The surface of Finegoldia magna thymidylate kinase that the binder covers is made mostly of helices and loops, with aliphatic and aromatic side chains set among charged ones. The binder is a 72-residue minibinder with two helices. Every structure and binding effect described here is a computational prediction, not a measurement.

Target sequence: MFITFEGPDGSGKSTIIQKVYDYLIENNYDVIKTREPGGSPIAEKIRNLILDTENIKMGYRTEALLYAASRAQHVEETILPALNENKIVLCDRFLISSLAYQGVGRGLGIENVRNINEFAINGVFPDFVLFFDVDPITTLKRKSSLDTADRLEKEGNNFHERVYNGYKEILNSEKNIEIIDATQSVEDVFSQCIEVLKRRNVL

Starting binder sequence: MTERERRAVERRRLRRQIRPVVELMAMVKAMQSQVPIAGGPDDSPEINARFDAKWEEFRAELRGLEAQLAAV

This is the structural model for those sequences.
Amino acid sequence: MFITFEGPDGSGKSTIIQKVYDYLIENNYDVIKTREPGGSPIAEKIRNLILDTENIKMGYRTEALLYAASRAQHVEETILPALNENKIVLCDRFLISSLAYQGVGRGLGIENVRNINEFAINGVFPDFVLFFDVDPITTLKRKSSLDTADRLEKEGNNFHERVYNGYKEILNSEKNIEIIDATQSVEDVFSQCIEVLKRRNVL
Amino acid sequence: MTERERRAVERRRLRRQIRPVVELMAMVKAMQSQVPIAGGPDDSPEINARFDAKWEEFRAELRGLEAQLAAV
Repeated sequence: MFITFEGPDGSGKSTIIQKVYDYLIENNYDVIKTREPGGSPIAEKIRNLILDTENIKMGYRTEALLYAASRAQHVEETILPALNENKIVLCDRFLISSLAYQGVGRGLGIENVRNINEFAINGVFPDFVLFFDVDPITTLKRKSSLDTADRLEKEGNNFHERVYNGYKEILNSEKNIEIIDATQSVEDVFSQCIEVLKRRNVL
Repeated sequence: MTERERRAVERRRLRRQIRPVVELMAMVKAMQSQVPIAGGPDDSPEINARFDAKWEEFRAELRGLEAQLAAV
């Protein structure tokens, strides 16, 4: 069973993944937790290239290809072996993250990014996706806005808004998506995830 | 060239220097937004600290340019 966790940054996704992982361990399931970019030795080296502040001027096509390369190695080295051992794989970000962030956020085109990533994953798709639905932009304006730092927060917010709208566009055409209302408490969000696991016969 | 025209040219020059710095700061935030927080020991806090430091470096450069622009 391959389950991916997708959604905007700050959605509480990582906290919930840990709670789901702990729940499955406590109930004697054979489960691994992983994340992208990275998740295996060579994939971690690629993560270091992507997330290196000295590489801030990295081209968008290069970025997209490096994410796909990290994903290819992660699938081959960690995800597929675990699935072949009948383990549950919980993955923080996967294909849909690249479609949203690179395809829409960077303007590379969803289908262009899909093509390189479908090659990279080599037929290893998630059984379903948990999408953590919260609009990172509409919930927050906790600042005063008279200096240039506020302008830069607004530019970052524009990227996040494009990405969130991109997720909505992408999910309209995707199958096996489970929507989690990430505006609720941690306990309610966790309960929603457990309900999905029961309905999807993971539990 | 009049003094008013000289100031307009200088303001335009400074704005041309400001724009790339603003774009770099936005790029730092966009890259940082893709760093997941995984459980257990990983490099996410260290990576986030590096992005915060880079952002502050550009912010200091921007404040310097804005001070120059205000003095025109």

Each candidate is made by mutating the parent sequence, the best binder so far, and is compared with it. The first parent has no reliably modelled position on the target.

Swap in I47L, in the second helix, and the binder probably ends up weaker in the prediction. Leucine keeps the hydrophobic bulk and moves the branch point, but neither version can be placed with confidence, so contacts offer no explanation. The parent sequence stays.

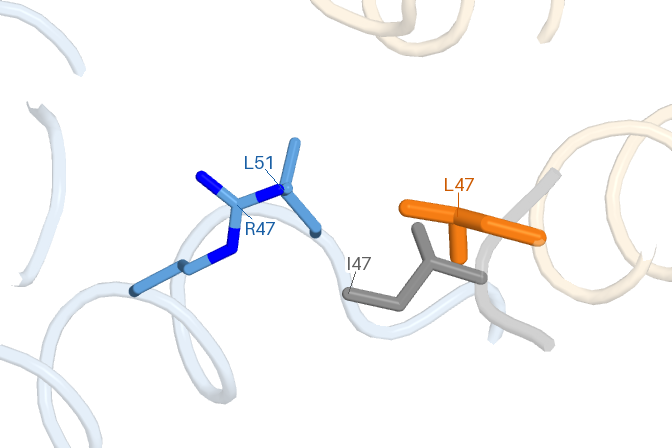
I47L near target R47 and L51, with the old side chain gray, the new one orange and target residues blue. Only one of the repeated predictions is pictured each time, with dashes for its possible hydrogen bonds; a bond that most other predictions lack is treated as absent in the text.

With M27Y, in the first helix, the modelled binder appears to hold the target about as tightly. An aromatic ring replaces a flexible chain, yet the binder's placement remains uncertain. M27 is retained.

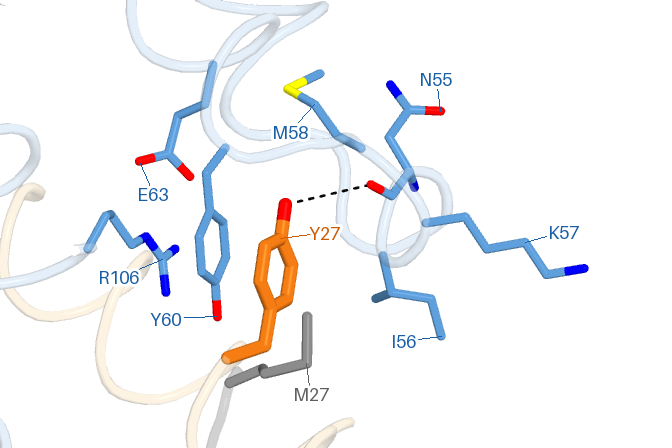
M27Y with target I56, K57, Y60, E63 and R106.

The pair L24E and P36W, both in the first helix, is worth a look because it leaves predicted binding about where it is. This candidate does take up a defined position, with W36 against target D9 and H160 and E24 grazing target I56 and K57. These contacts bring no evident advantage, and neither mutation is kept.

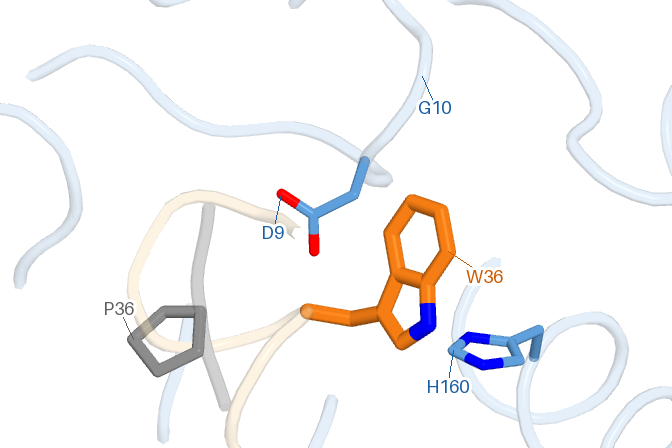
P36W with target D9, G10 and H160, the old binder laid onto the new pose.

Swap in M31Q and Q34M, about a turn apart on the first helix, and the prediction is a stronger binder. Where the parent has no settled placement, Q31 now hydrogen-bonds to the backbone of target I50, D52 and I56 and rests against I56. Binder M34 lies among target Y67, Y101, R106 and F159. An amide suits exposed backbone, and a pliable thioether suits aromatic walls, so either mutation could contribute. Both pass into the new parent sequence.

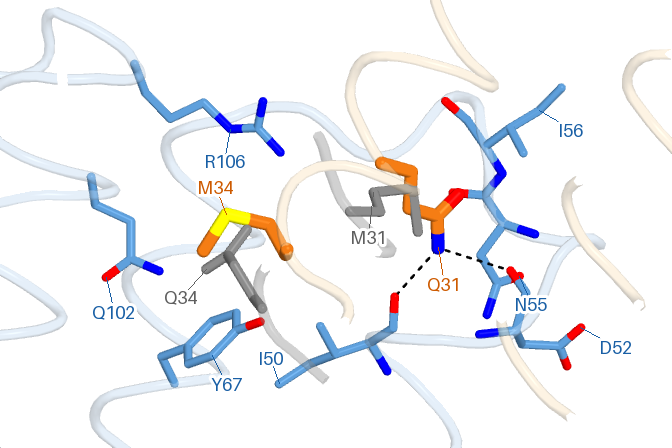
M31Q and Q34M with target I50, D52, I56, Y67 and R106.

With M27D in the first helix and P41G in the connecting loop, the binder is predicted to bind about as tightly. M27 leans on target I56 and K57, whereas D27 hydrogen-bonds to target Y60 and forms a salt bridge with R106. Glycine gives up the proline's faint touch on target S14. The binder also shifts, and its A30 and S33 lose their hydrogen bonds to target R106, so the new polar contacts may simply replace old ones. The parent is unchanged.

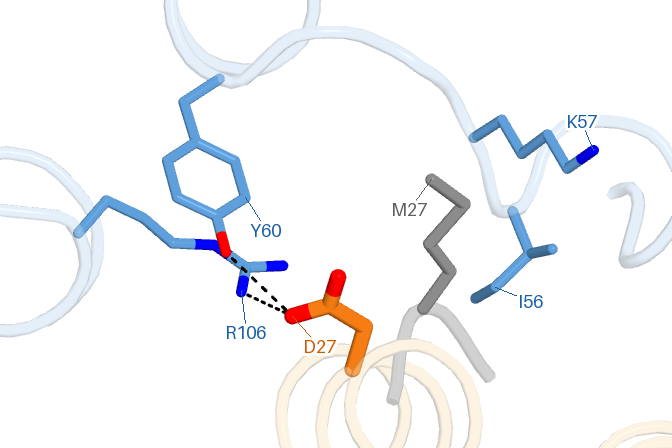
M27D with target I56, K57, Y60 and R106.

Q31K is worth a look because it improves predicted binding. This first-helix position trades its hydrogen bonds to the target backbone for a salt bridge with target E63, while lying along I56 and now M58. Binder P41 also settles against target S14. Lysine offers a hydrocarbon stem and a charged tip, which together plausibly outweigh the nearby positive charge of target R106. K31 is carried forward.

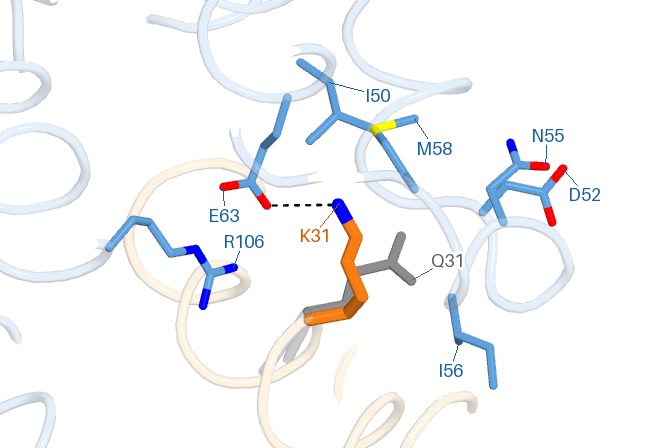
Q31K with target I56, M58, E63 and R106.

Swap in V22I and I37A, both in the first helix, and the binder ends up weaker in the model. Position 22 loses its hold on target T148. Position 37 leaves target R93 and Y101 and only brushes D9 and K143. Binder S33 also loses its hydrogen bond to target R106, and a new salt bridge from binder D42 to target R35 apparently does not compensate. This candidate cannot separate the two mutations, and both are dropped.

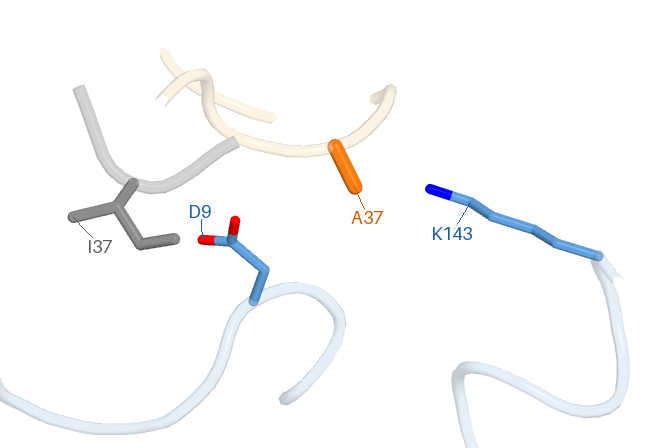
I37A with target D9 and K143, the old binder superimposed on the new pose.

With I37A alone, the computed binding appears about as tight as the parent's. Alanine still meets target R93 and Y101, and its backbone gains a hydrogen bond to target D9. The full bulk of isoleucine thus seems dispensable, which points to V22I, or the combination, as the source of the preceding loss. The parent keeps I37.

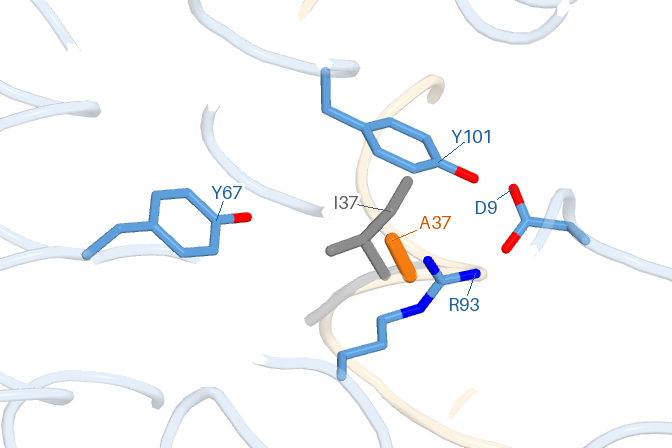
I37A with target D9, Y67, R93 and Y101.

P36K, late in the first helix, merits a look because it probably impairs predicted binding. Lysine rests on target D9 as proline does, without forming a salt bridge to it. Binder L24 and I37 gain contacts with target K57 and D9, respectively, so the contacts do not account for a decline. Proline stays.

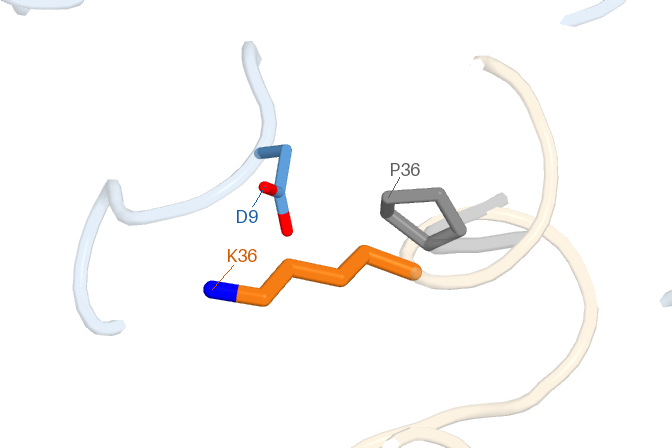
P36K beside target D9.

Swap in A38I in the first helix and E66Q in the second, and the binder is expected to bind much like the parent sequence. A38 fits against target P37, L51 and Y67, with a backbone hydrogen bond to R47, while I38 retains only Y67. Position 66 loses a glancing contact with target T148. Gains elsewhere, including a hydrogen bond from the backbone of binder I37 to target R93, may offset the losses. Neither mutation is adopted.

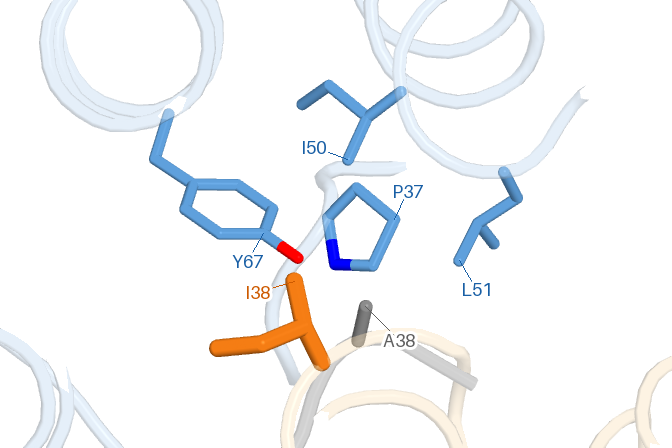
A38I with target P37, I50, L51 and Y67.

With P36Y, the modelled binder appears to hold the target less tightly. Tyrosine, like proline, lies against target D9. Elsewhere binder I37 reaches target S97, and binder E66 approaches the like-charged target D147. That repulsion may matter, but since lysine also seems unfavorable at 36, proline may help shape this end of the helix. The earlier tryptophan, paired with another mutation on a poorly placed parent, is no clean test of that idea. P36 remains.

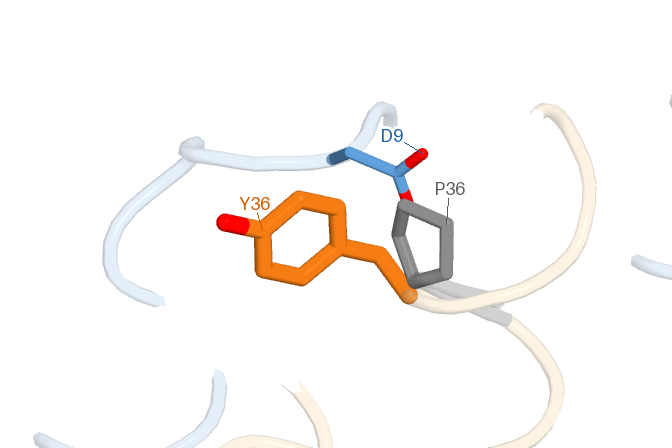
P36Y beside target D9.

The first-helix pair P20G and K31Q is worth a look because it hardly moves predicted binding. Position 20 makes no lasting target contact in either form. Glutamine at 31 gives up the salt bridge with target E63, but stays on I56, hydrogen-bonds to the M58 backbone and removes the like charge near R106. Either lysine's earlier advantage depends on context or P20G masks its loss. The parent retains P20 and K31.

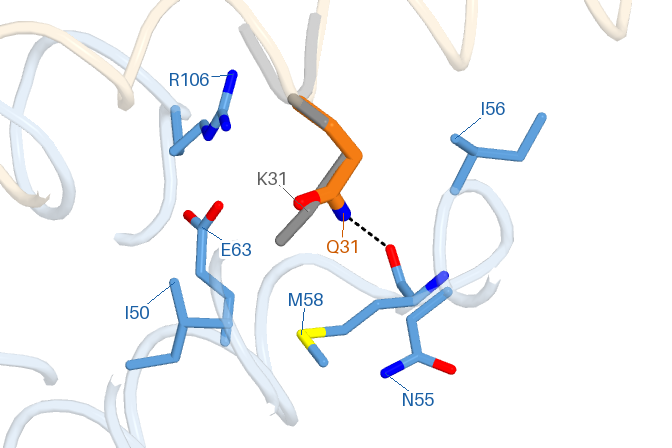
K31Q with target I56, M58, E63 and R106.

Swap in A26F in the first helix and L62E in the second, and the result is a weaker predicted binder. Where alanine only skims target L152, phenylalanine spreads over L152, E155 and N157. Position 62 exchanges packing against target T148 for a salt bridge with R151. The binder shifts, however, and its V22, M25 and M27 come away from target T148, L152 and I56, respectively. Attractive local contacts seem to cost the wider fit, and both mutations are set aside.

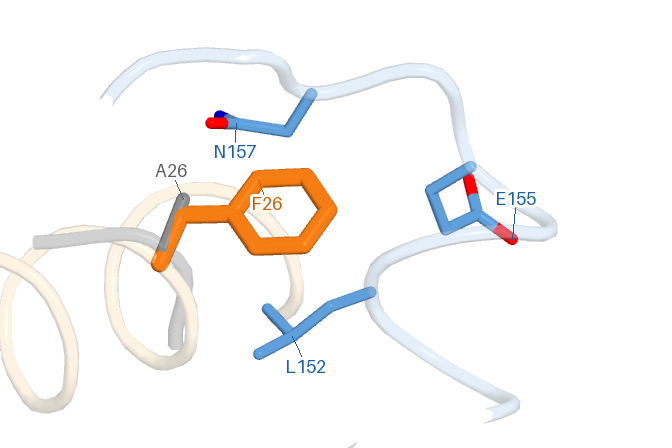
A26F with target L152, E155 and N157, the old binder laid onto the new pose.

With F51Y and R59A, both in the second helix, the binder is predicted to bind more tightly. Y51 preserves the ring's contacts with target L51 and T53 and adds a hydrogen bond to the L51 backbone. A59 forfeits the arginine's salt bridge with target D147 and its contact with A149. Other contacts with target T148, A149 and L152 lapse too, while binder L24 gains target I56. A hydroxyl added to an already seated ring is an appealing explanation, though neither mutation is tested alone. Both enter the parent sequence.

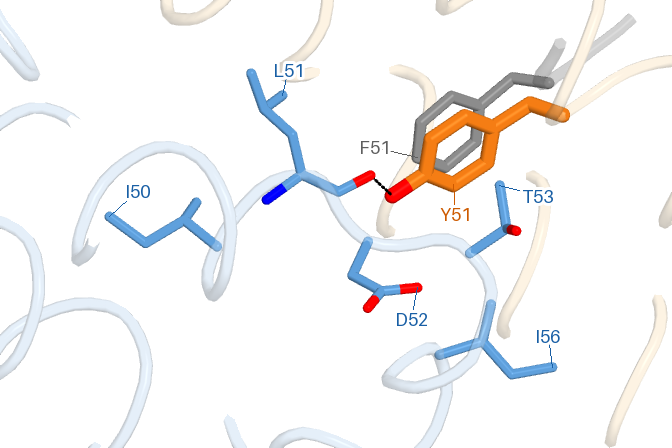
F51Y with target I50, L51, D52, T53 and I56.

A38V, near the end of the first helix, deserves a look because it impairs computed binding. Valine keeps alanine's contacts with target P37, L51 and Y67 and the backbone hydrogen bond to R47, and also presses against R47. Nearby, binder P36 and P41 lose target D9 and S14. Valine may displace its neighbors, but size alone is an incomplete explanation, since the larger isoleucine is tolerated alongside E66Q in an earlier parent. Alanine is kept.

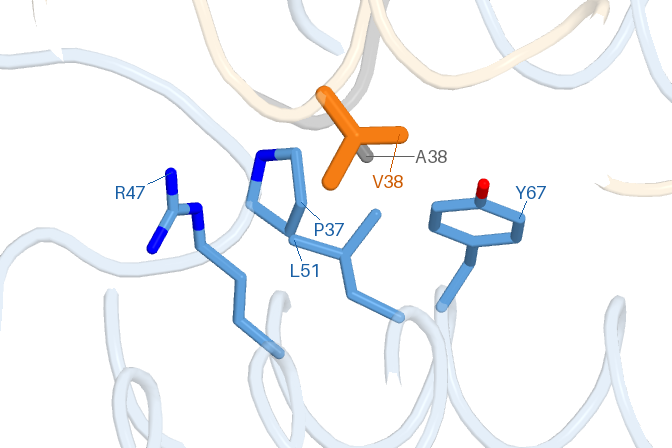
A38V with target P37, R47, L51 and Y67.

Swap in I37L, next door, and the binder ends up weaker in the prediction. Leucine keeps target Y101 but leaves R93 for Y67 and S97. As alanine alone retains R93 and is tolerated, the direction in which this side chain packs may matter more than its volume. I37 stays.

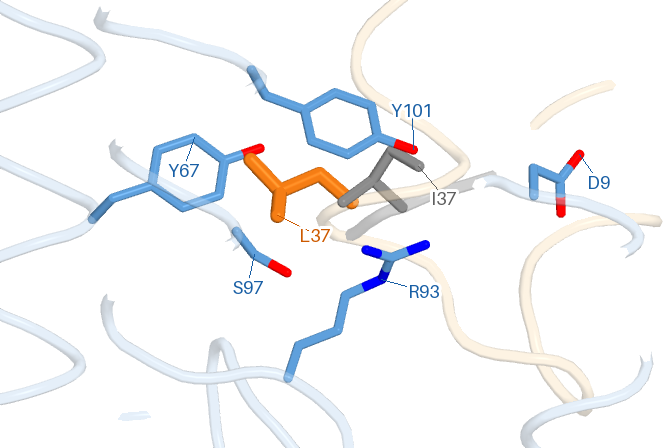
I37L with target Y67, R93, S97 and Y101.

With V35I, also in the first helix, the modelled binder appears to bind less tightly. Both side chains merely graze target L51. Although some contacts appear elsewhere, binder M34 loses target F159 and the backbone of binder G39 loses its hydrogen bond to target R47. The extra carbon may disturb how this segment sits, and the mutation is not kept.

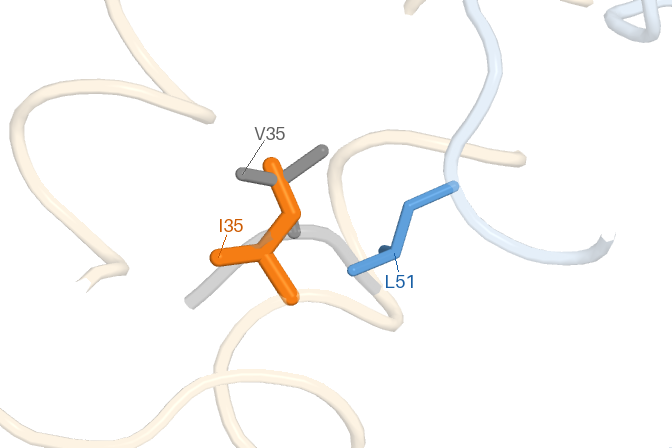
V35I beside target L51.

The best design overall carries M31K, Q34M, F51Y and R59A. It is predicted to bind far better than the starting sequence, with moderate confidence in the modelled interface.

Final binder sequence: MTERERRAVERRRLRRQIRPVVELMAMVKAKQSMVPIAGGPDDSPEINARYDAKWEEFAAELRGLEAQLAAV

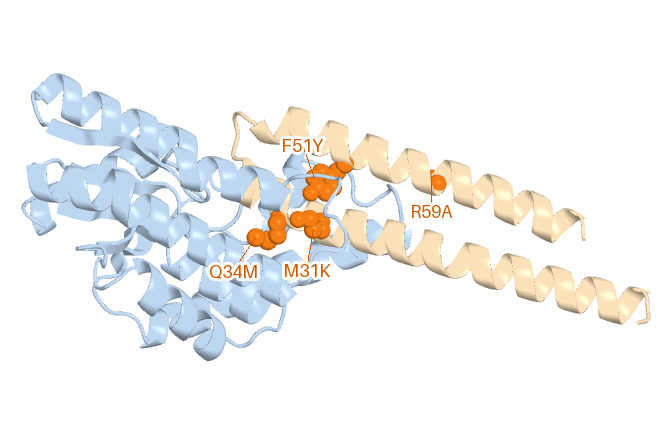
The final complex, with the target pale blue, the binder pale orange and side chains that differ from the start as orange spheres.

The predictions favor an interface built around the later turns of the binder's first helix. Methionine at 34 suits the aromatic cluster of target Y67, Y101 and F159. Position 31 favors a long side chain with a polar tip, with lysine ahead of glutamine when compared alone. In the final model K31 lies on target I56 and hydrogen-bonds to the I50 backbone, so its E63 salt bridge is not a constant feature. Binder L24, M27, V28 and F58 add hydrophobic cover around target I56, and Y51 offers both a ring and a hydrogen bond to target L51. Polar contacts complete the site: binder A30 and S33 bond to target R106, the A38 and G39 backbones bond to target R47, D43 pairs with target R35 and R47, and K54 pairs with target E54.

The predictions also favor keeping binder V35, P36, I37 and A38, with alanine tolerated at 37. They disfavor isoleucine at 35, tyrosine and probably lysine at 36, leucine at 37 and valine at 38. Contacts with the target stretch from D147 to L152 appear more expendable, and new contacts that shift the binder off its existing ones bring no predicted gain.